The target is dephospho-CoA kinase from a Kordiimonadaceae bacterium, the enzyme that completes coenzyme A synthesis. Its site spans several helices and loops, mixing hydrophobic patches with charged side chains.

Target sequence: MRTIGLTGSIGMGKTETAKMFAARGIPVFDSDAAAHTLLGPSGAAVEMVEKTFPGVKIDQQIDRKLLGQRVFNDSEALSRLENILHPMIQTLRDDFSRNTECDLVLFDIPLLFEKGYEADLDYSIVVSAPYEIQKERVLERPAMTEDRFKEILKKQMLDEEKRGRADFIIETGEGLQYAEKQVDDILKKLRKN

The starting design is a 63-residue minibinder with two helices: MDDDDDDDDEDEMMWELLMLLINLHQYFGGNSEEFQELSKIAREIFEDLEEERRRRRRRARRQ

Computed backbone of the complex, before any changes:
């Protein structure tokens, strides 16, 4: 089994690109999607999170607004939430790796290079677009402003540095067909090795 | 309705903010200046989403 790490800064199209790999038969693990499932309807973390933050459970799932109110302004509360989710996400990741029969798998990893995770992977891919396209995409999100986008972006490694470190680059600023062609070309290269 | 679609987009943005904070808390640590700055931005976005939701609800009541 060979491992691919997929990463990219906010607004670069990482999630849509991960879907392109999945459509081509590559198993994908996404830690953020796993967390969403754990907190969603009948999710495995729902009861422990409700016990830790009473009142955040509605209809067998964790209400995003109520949980946000408890953790956005309280680093210790956020740490308690992490301590519940991290072991469960790790178990899901281990199960994913153990249960796959495919030769090639993809991990959708936020902050891949910032956290140094590329050392544990066979390949790394960065998803990238021109800054003005990235900005346009991010500013379409509710309550997002240019100043907020710039402050969030400052906390991530520069795209140019990620492009220099990654084994492959996928350009998402030139349309869907071109992004899919790059996915196909990468997979052809990796499967021939 | 369109108001339901806006509420879904706002809920998804709140979820994305939560996931962003979790990932950056793991990376910077909770006492870091970087995390504290991002926590302030996340709170501001959250408050703005709540205010916008209140404005839409007031407009809907006038119809």
């Amino acid at each position: 089994m060979r491992t691919i790490g997929l990463t990219g800064s906010i607004g670069m199209g990482k999630t849509e690109t991960a879907k392109m790999f999945a459509a081509r038969g590559i198993p994908v693990f996404d830690s953020d999607a796993a967390a969403h499932t754990l907190l969603g309807p009948s999710g495995a973390a729902v009861e422990m999170v409700e016990k830790t933050f009473p009142g955040v459970k509605i209809d067998q799932q964790i209400d995003r607004k109520l949980l946000g109110q408890r953790v956005f302004n309280d680093s210790e509360a956020l740490s308690r939430l992490e301590n519940i989710l991290h072991p469960m996400i790790q178990t899901l990741r281990d199960d994913f790796s153990r249960n796959t029969e495919c030769d090639l798998v993809l991990f959708d990893i936020p902050l891949l290079f910032e956290k140094g995770y590329e050392a544990d992977l066979d390949y790394s891919i960065v998803v990238s677009a021109p800054y003005e396209i990235q900005k346009e995409r991010v500013l379409e999100r509710p309550a997002m402003t240019e100043d907020r986008f710039k402050e969030i972006l400052k906390k991530q490694m520069l795209d140019e540095e990620k492009r220099g470190r990654a084994d492959f680059i996928i350009e998402t600023g030139e349309g869907l067909q071109y992004a899919e062609k790059q996915v196909d070309d990468i997979l052809k290269k990796l499967r021939k090795n | 309705m369109d108001d339901d679609d806006d509420d879904d987009d706002e809920d998804e943005m709140m979820w994305e903010l939560l996931m962003l904070l979790i990932n950056l808390h793991q990376y910077f640590g909770g006492n870091s200046e970087e995390f504290q700055e991002l926590s302030k931005i996340a709170r501001e976005i959250f408050e703005d989403l709540e205010e916008e939701r209140r404005r839409r609800r007031r407009r809907a009541r006038r119809q």

Nothing here has been measured; all structures and all effects on binding are a model's predictions. Each variant is built on, and compared with, the best design so far. Mutations are always in the binder, and their contact partners belong to the target.

## Positions 24 and 49

Leu24 rests on Leu111, and Leu49 on Pro142 and Ala143. What follows from Leu24→Val with Leu49→Lys?

The calculation strongly disfavors the pair, and no reliable bound arrangement emerges. Shortening one hydrophobic side chain and charging another may weaken both footholds.

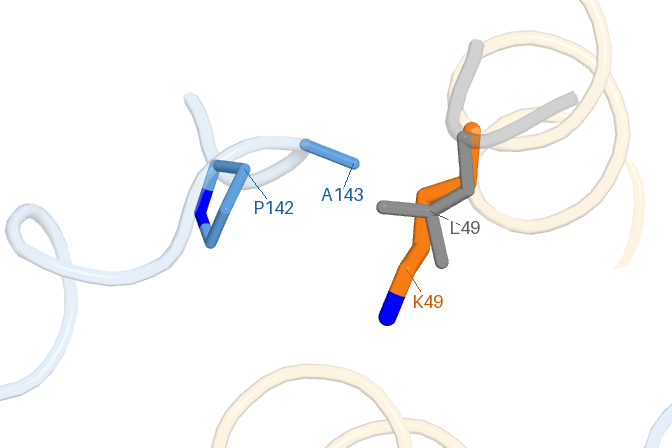
Leu49→Lys beside Pro142 and Ala143, with the old side chain gray, the new one orange and target residues blue. The close-ups each come from a single predicted structure, whose polar contacts are dashed; the text counts only contacts that most of the models share.

## Positions 26 and 38

Gln26 hydrogen-bonds to Lys115, while Leu38 lies against Ile152 and Lys155. How do Gln26→Asn and Leu38→Ser fare?

The predicted effect is negative. Asn26 bonds to both Glu82 and Lys115, but Ser38 leaves Ile152 and only grazes Lys155. Lost hydrophobic packing probably outweighs the added bond.

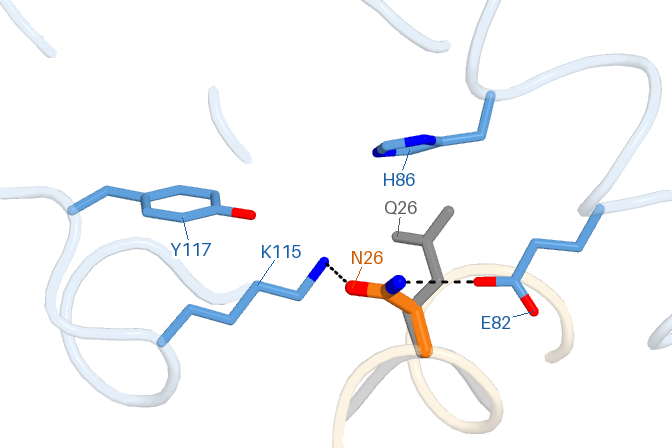
Gln26→Asn with Glu82, His86, Lys115 and Tyr117.

## Positions 9 and 50

Asp9 brushes Pro142, and Glu50 forms a salt bridge with Lys65. Does exchanging the acids, Asp9→Glu and Glu50→Asp, matter?

This variant is favored and becomes the best design so far. Asp50 keeps the bridge, Glu9 skims Arg141 and Pro142, and packing shifts elsewhere. The contacts offer no clear explanation.

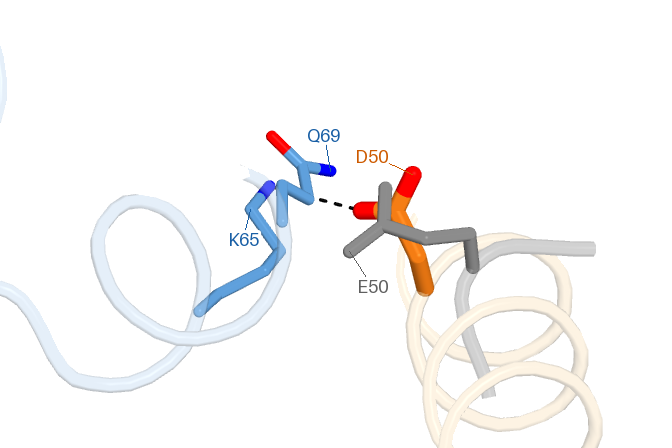
Glu50→Asp with Lys65 and Gln69.

## Positions 12 and 50

Glu12 just reaches Arg141, and Asp50 pairs with Lys65. What if Glu12→Ala and Asp50→Asn remove both charges?

The calculation disfavors this. Ala12 has no lasting partner, and Asn50 touches Lys65 without a salt bridge, the likeliest cost.

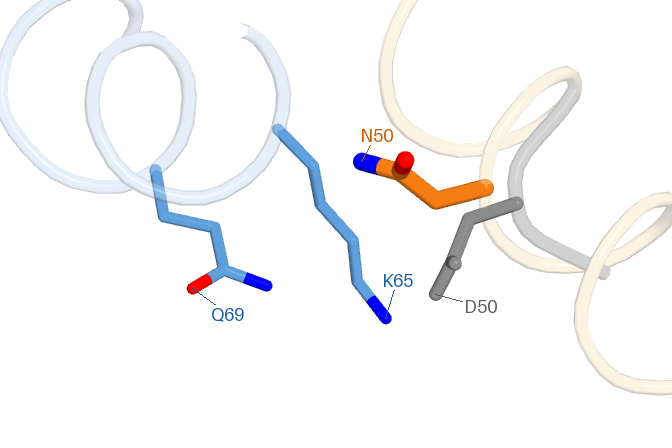
Asp50→Asn with Lys65 and Gln69.

## Positions 12, 27, 43 and 46

Glu12 grazes Arg141, Tyr27 meets Glu114 and Lys115, Arg43 brushes Phe72 and Asn73, and Phe46 covers Lys65, Gly68 and Phe72. What comes of Glu12→Leu, Tyr27→Phe, Arg43→Asn and Phe46→Tyr?

The predicted effect is strongly negative. Leu12 finds no stable contact, Phe27 and Asn43 keep their neighbors, and Tyr46 trades Gly68 for a hydrogen bond to Gln69. Nothing here singles out a cause.

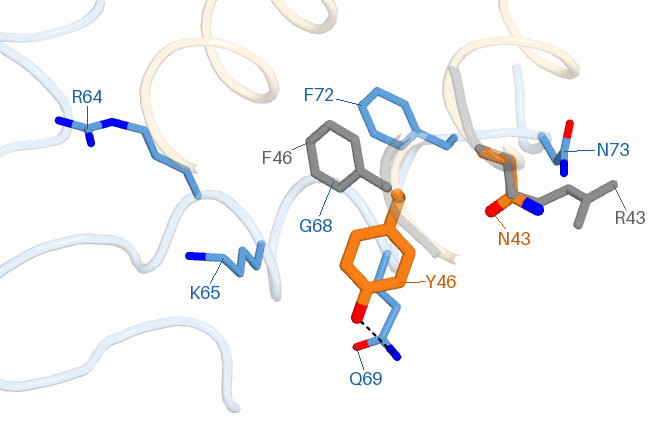
Phe46→Tyr and Arg43→Asn near Lys65, Gly68, Gln69, Phe72 and Asn73.

## Positions 18 and 35

Leu18 touches Leu67, and Phe35 touches Leu78. Where do Leu18→Ala and Phe35→Met lead?

They are disfavored by the calculation. Ala18 contacts Phe72 instead, and Met35 hardly reaches Leu78. This hydrophobic face probably needs more bulk than they supply.

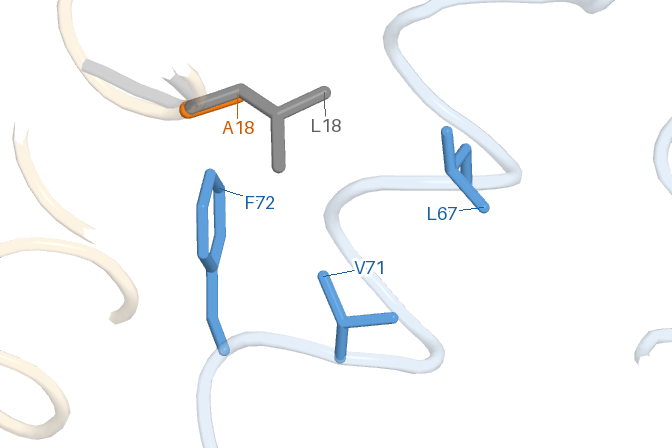
Leu18→Ala with Leu67, Val71 and Phe72.

## Positions 27 and 39

Tyr27 lies along Glu114 and Lys115, while Ser39 hydrogen-bonds to Asn73 and its backbone. What happens with the larger side chains of Tyr27→Trp and Ser39→Asn?

The variant is heavily disfavored. Trp27 bonds to the Glu114 backbone but leaves Lys115, and Asn39 retains only the backbone bond to Asn73. The binder's His25 also loses its bond to Ser75, so the extra bulk may unsettle the surrounding polar contacts.

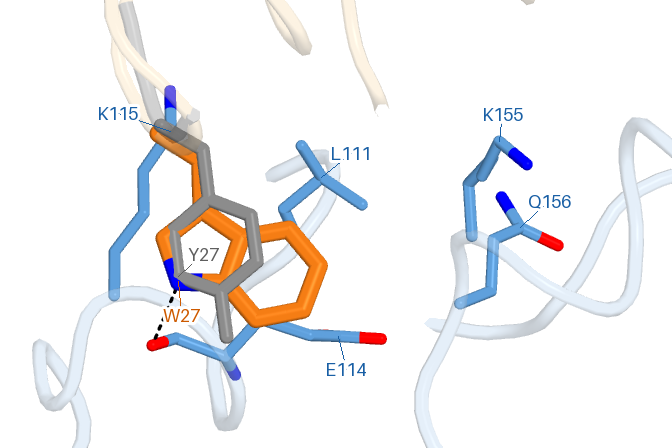
Tyr27→Trp among Leu111, Glu114, Lys115, Lys155 and Gln156.

## Positions 12, 22, 25 and 42

Glu12 skims Arg141, Ile22 meets Glu82, His25 hydrogen-bonds to Ser75 and Glu82, and Ala42 sits on Phe72. How do Glu12→His, Ile22→Val, His25→Arg and Ala42→Trp combine?

Their predicted effect is negative. His12 grazes His36, Val22 adds Leu78, Arg25 keeps Ser75 but loses Glu82, and Trp42 extends to Ile152. The binder's Asn23 leaves Asp32 and Pro110, perhaps because the large tryptophan shifts the fit.

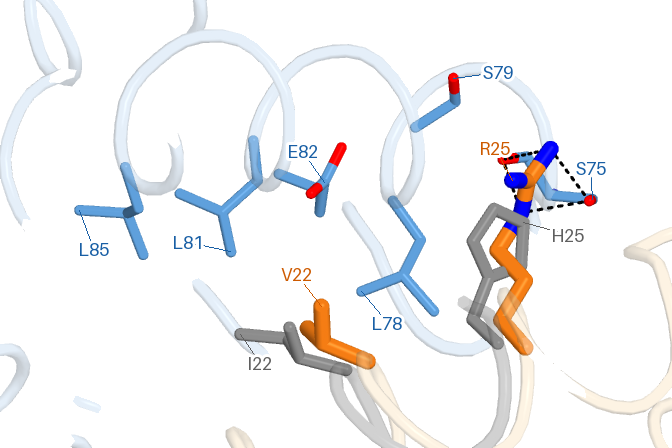
His25→Arg and Ile22→Val near Ser75, Leu78, Ser79 and Glu82.

## Positions 14, 24, 25 and 44

Met14 lies on Arg64 and Lys65, Leu24 on Leu111 and Lys155; His25 bonds to Ser75 and Glu82, and Glu44 brushes Arg148. What do Met14→Glu, Leu24→Trp, His25→Asn and Glu44→Trp bring?

The calculation disfavors them. Glu14 forms a salt bridge with Arg64 but leaves Lys65, Trp24 adds Gln156, Asn25 bonds to Ser79 and Glu82, and Trp44 remains peripheral. These contacts leave the decline unexplained.

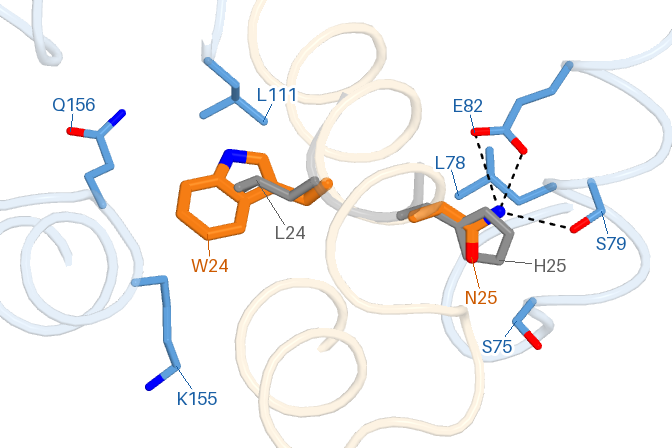
His25→Asn and Leu24→Trp with Ser75, Ser79, Glu82, Leu111, Lys155 and Gln156.

## Positions 25 and 45

His25 bonds to Ser75 and Glu82, and Ile45 leans on Arg148. What is the effect of His25→Phe with Ile45→Ala?

It is predicted to be negative. Phe25 rests on Leu78 and Ser79 without hydrogen bonds, and Ala45 still meets Arg148. A nonpolar ring may suit this partly polar spot poorly, or alanine may be too small.

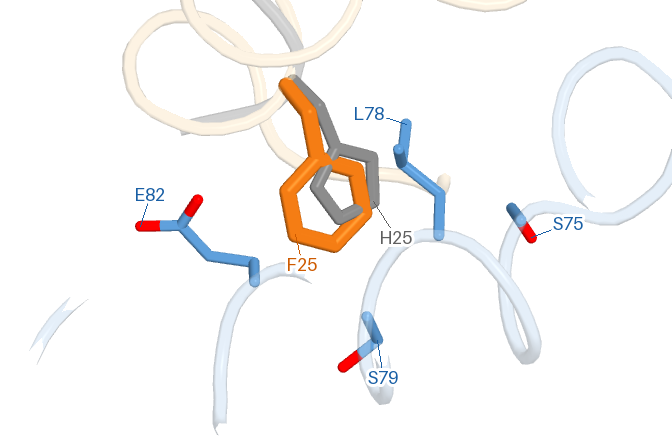
His25→Phe with Ser75, Leu78, Ser79 and Glu82.

## Positions 18 and 28

Leu18 contacts Leu67, and Phe28 contacts Lys155. What about Leu18→Ile with Phe28→Leu?

The calculation favors the pair, and both are carried forward. Ile18 fits among Arg64, Leu67, Gly68 and Phe72, while Leu28 retains Lys155. Isoleucine's branching plausibly fills this hollow better, though neither mutation is tried alone.

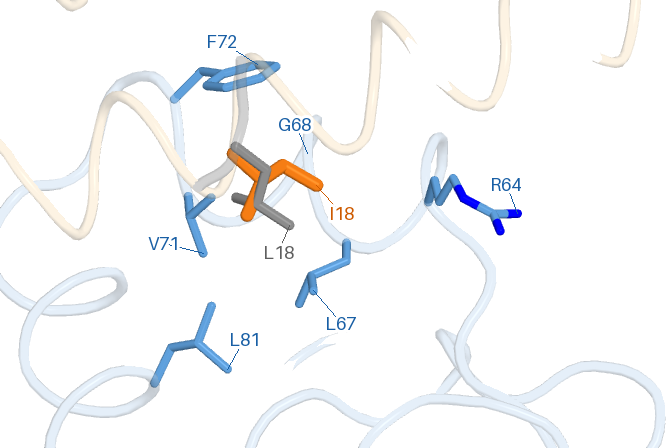
Leu18→Ile among Arg64, Leu67, Gly68, Val71, Phe72 and Leu81.

## Positions 23, 24, 41 and 48

Asn23 touches Pro110 and bonds to Asp32 and, through its backbone, Lys115. Leu24 meets Leu111; Ile41 meets Arg148, Glu151 and Ile152; Asp48 pairs with Arg148. What results from Asn23→His, Leu24→Phe, Ile41→Thr and Asp48→Ser?

The predicted effect is positive, and all four join the best design so far. His23 bonds to Asp32 and Lys115 while packing against Asp32 and Pro110, and Phe24 spans Leu111, Lys155 and Gln156. Thr41 gives up Ile152, and Ser48 hydrogen-bonds to Arg148. The rings may fill space usefully, but credit belongs to the set.

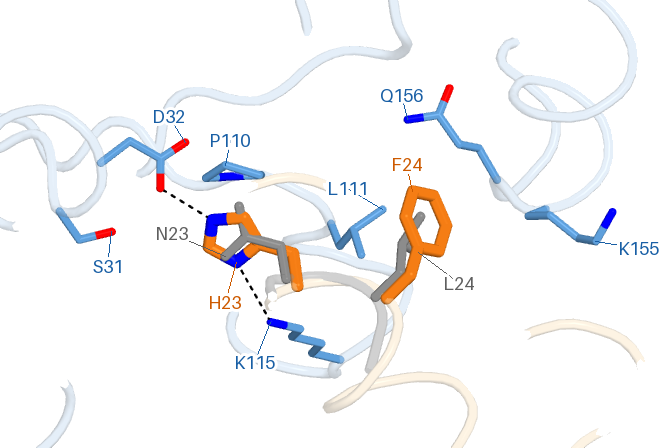
Asn23→His and Leu24→Phe with Asp32, Pro110, Leu111, Lys115, Lys155 and Gln156.

## Positions 20 and 24

Leu20 rests on Ile152, and Phe24 on Leu111, Lys155 and Gln156. How does the added polarity of Leu20→Arg and Phe24→Tyr play out?

It is disfavored. Tyr24 adds a hydrogen bond to Gln156, but Arg20 only skims Ile10 and Ile152. A charge beside these hydrophobic residues is a likely cost.

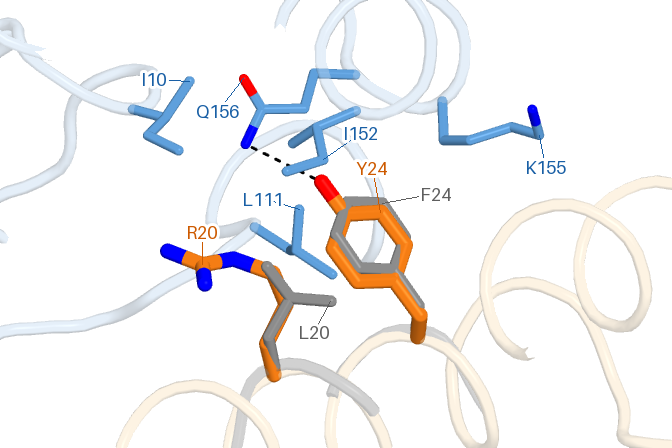
Phe24→Tyr and Leu20→Arg with Ile10, Leu111, Ile152, Lys155 and Gln156.

## Positions 9, 24, 37 and 46

Glu9 touches Pro142, and Phe24 spans Leu111, Lys155 and Gln156. Glu37 pairs with Lys155 near Glu151, and Phe46 covers Lys65, Gly68, Gln69 and Phe72. What do Glu9→Phe, Phe24→Tyr, Glu37→Arg and Phe46→Met do?

The calculation comes out strongly against them. Phe9 keeps Pro142, and Tyr24 again bonds to Gln156. Arg37 pairs with Glu151 but now faces the like charge of Lys155, and Met46 loses Lys65. Either of these last two changes could contribute.

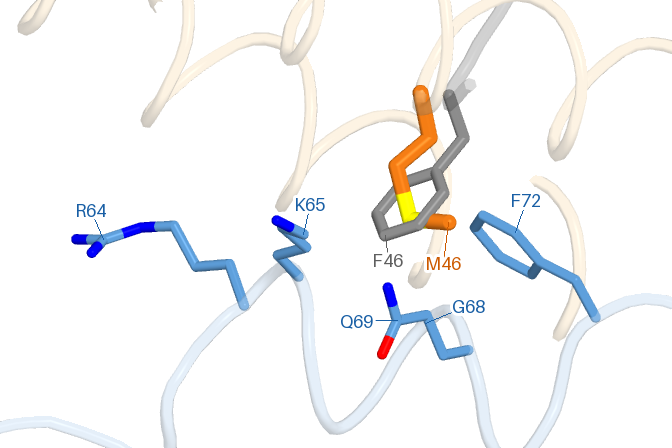
Phe46→Met with Arg64, Lys65, Gly68, Gln69 and Phe72.

## Positions 15 and 22

Trp15 lies across Ala35, His36, Leu39 and Arg64, and Ile22 against Leu81 and Glu82. Do Trp15→Phe and Ile22→Leu change anything?

The predicted effect is about neutral, so neither is kept. Phe15 trades Leu39 for Asp32, and Leu22 adds Leu78. Similar hydrophobic side chains seem able to do the same jobs.

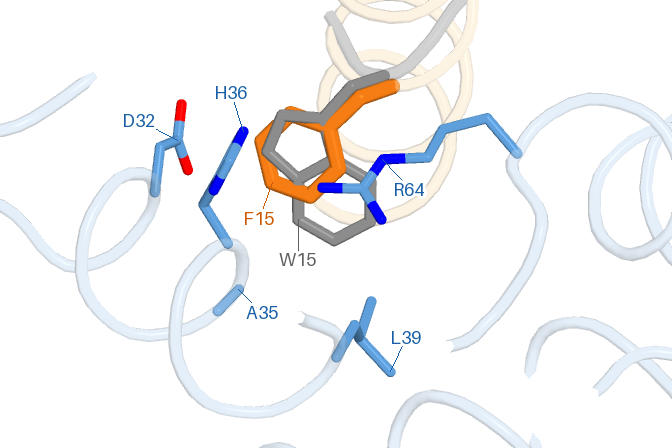
Trp15→Phe with Asp32, Ala35, His36, Leu39 and Arg64.

## Positions 26 and 45

Gln26 bonds to Lys115, and Ile45 nestles against Met144 and Arg148. How does the target receive Gln26→Glu and Ile45→Glu?

The predicted effect is sharply negative. Glu26 gains a salt bridge to Lys115 but sits near Glu82, which probably repels it. Glu45 loses Met144 and forms no bridge with Arg148.

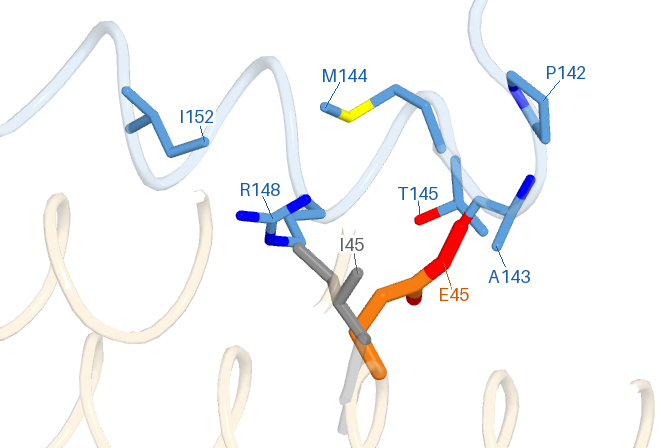
Ile45→Glu near Ala143, Met144, Arg148 and Ile152.

## Positions 15 and 45

Trp15 covers Ala35, His36, Leu39 and Arg64, while Ile45 meets Met144 and Arg148. What if Trp15→Phe accompanies Ile45→Glu?

This pairing is disfavored. Phe15 keeps those partners and adds Asp32, whereas Glu45 swaps Met144 for Ala143. Since Phe15 is tolerated alongside Leu22, suspicion falls on Glu45 and its lost hydrophobic contact.

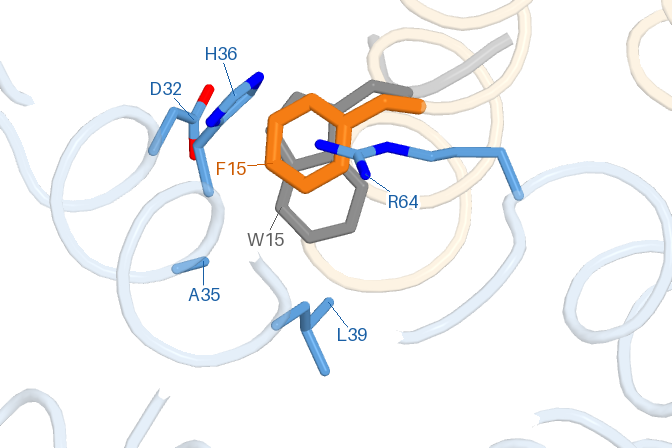
Trp15→Phe beside Asp32, Ala35, His36, Leu39 and Arg64.

## Positions 21 and 25

Leu21 touches Phe72 and Leu78, and His25 bonds to Ser75 and Glu82. Where do Leu21→Ala and His25→Arg leave the design?

The calculation is roughly indifferent, and neither is adopted. Ala21 keeps both partners, and Arg25 rests on Leu78 and Ser79 without those hydrogen bonds. The binder's Gln26 now bonds to Glu82, possibly compensating.

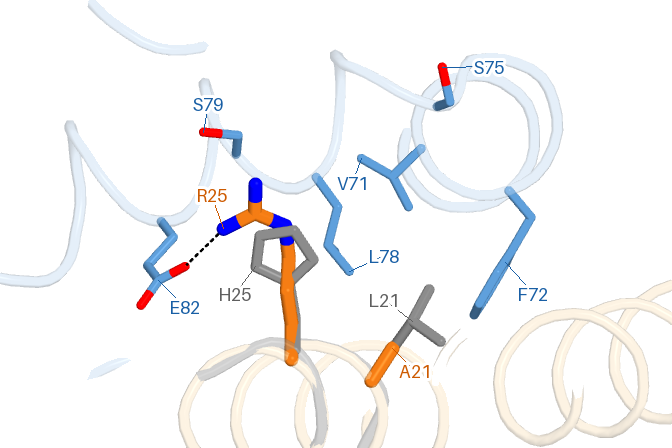
His25→Arg and Leu21→Ala with Phe72, Ser75, Leu78, Ser79 and Glu82.

## What the target wants

The best design overall carries Asp9→Glu, Leu18→Ile, Asn23→His, Leu24→Phe, Phe28→Leu, Ile41→Thr, Asp48→Ser and Glu50→Asp. The calculation strongly favors it over the start and is confident about its interface.

Final sequence: MDDDDDDDEEDEMMWELIMLLIHFHQYLGGNSEEFQELSKTAREIFESLDEERRRRRRRARRQ

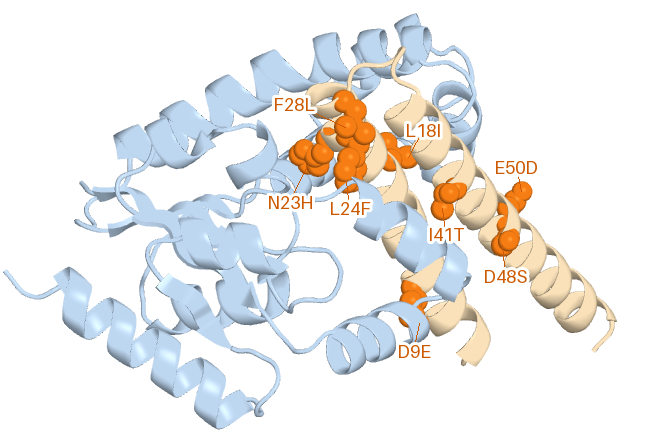
The final complex, with the target pale blue, the binder pale orange and side chains that differ from the start as orange spheres.

Because mutations come in groups, individual preferences remain inferences. The predictions favor a hydrophobic core of binder residues: an aromatic at 15, Ile18 and Phe46 against the helix bearing Phe72, Phe24 on Leu111, Leu20 and Leu38 on Ile152, and Ile45 and Leu49 along the loop from Pro142 to Met144.

Around that core, they favor His23 between Asp32 and Lys115, neutral Gln26 beside Lys115, Tyr27 along Glu114, a small Ser39, and an acid at 50 facing Lys65. Positions 15, 21, 22 and 25 show some latitude. They disfavor variants that put charges at 20, 26, 45 or 49, shrink the side chains at 18 or 38, or gain a hydrogen bond while giving up hydrophobic packing.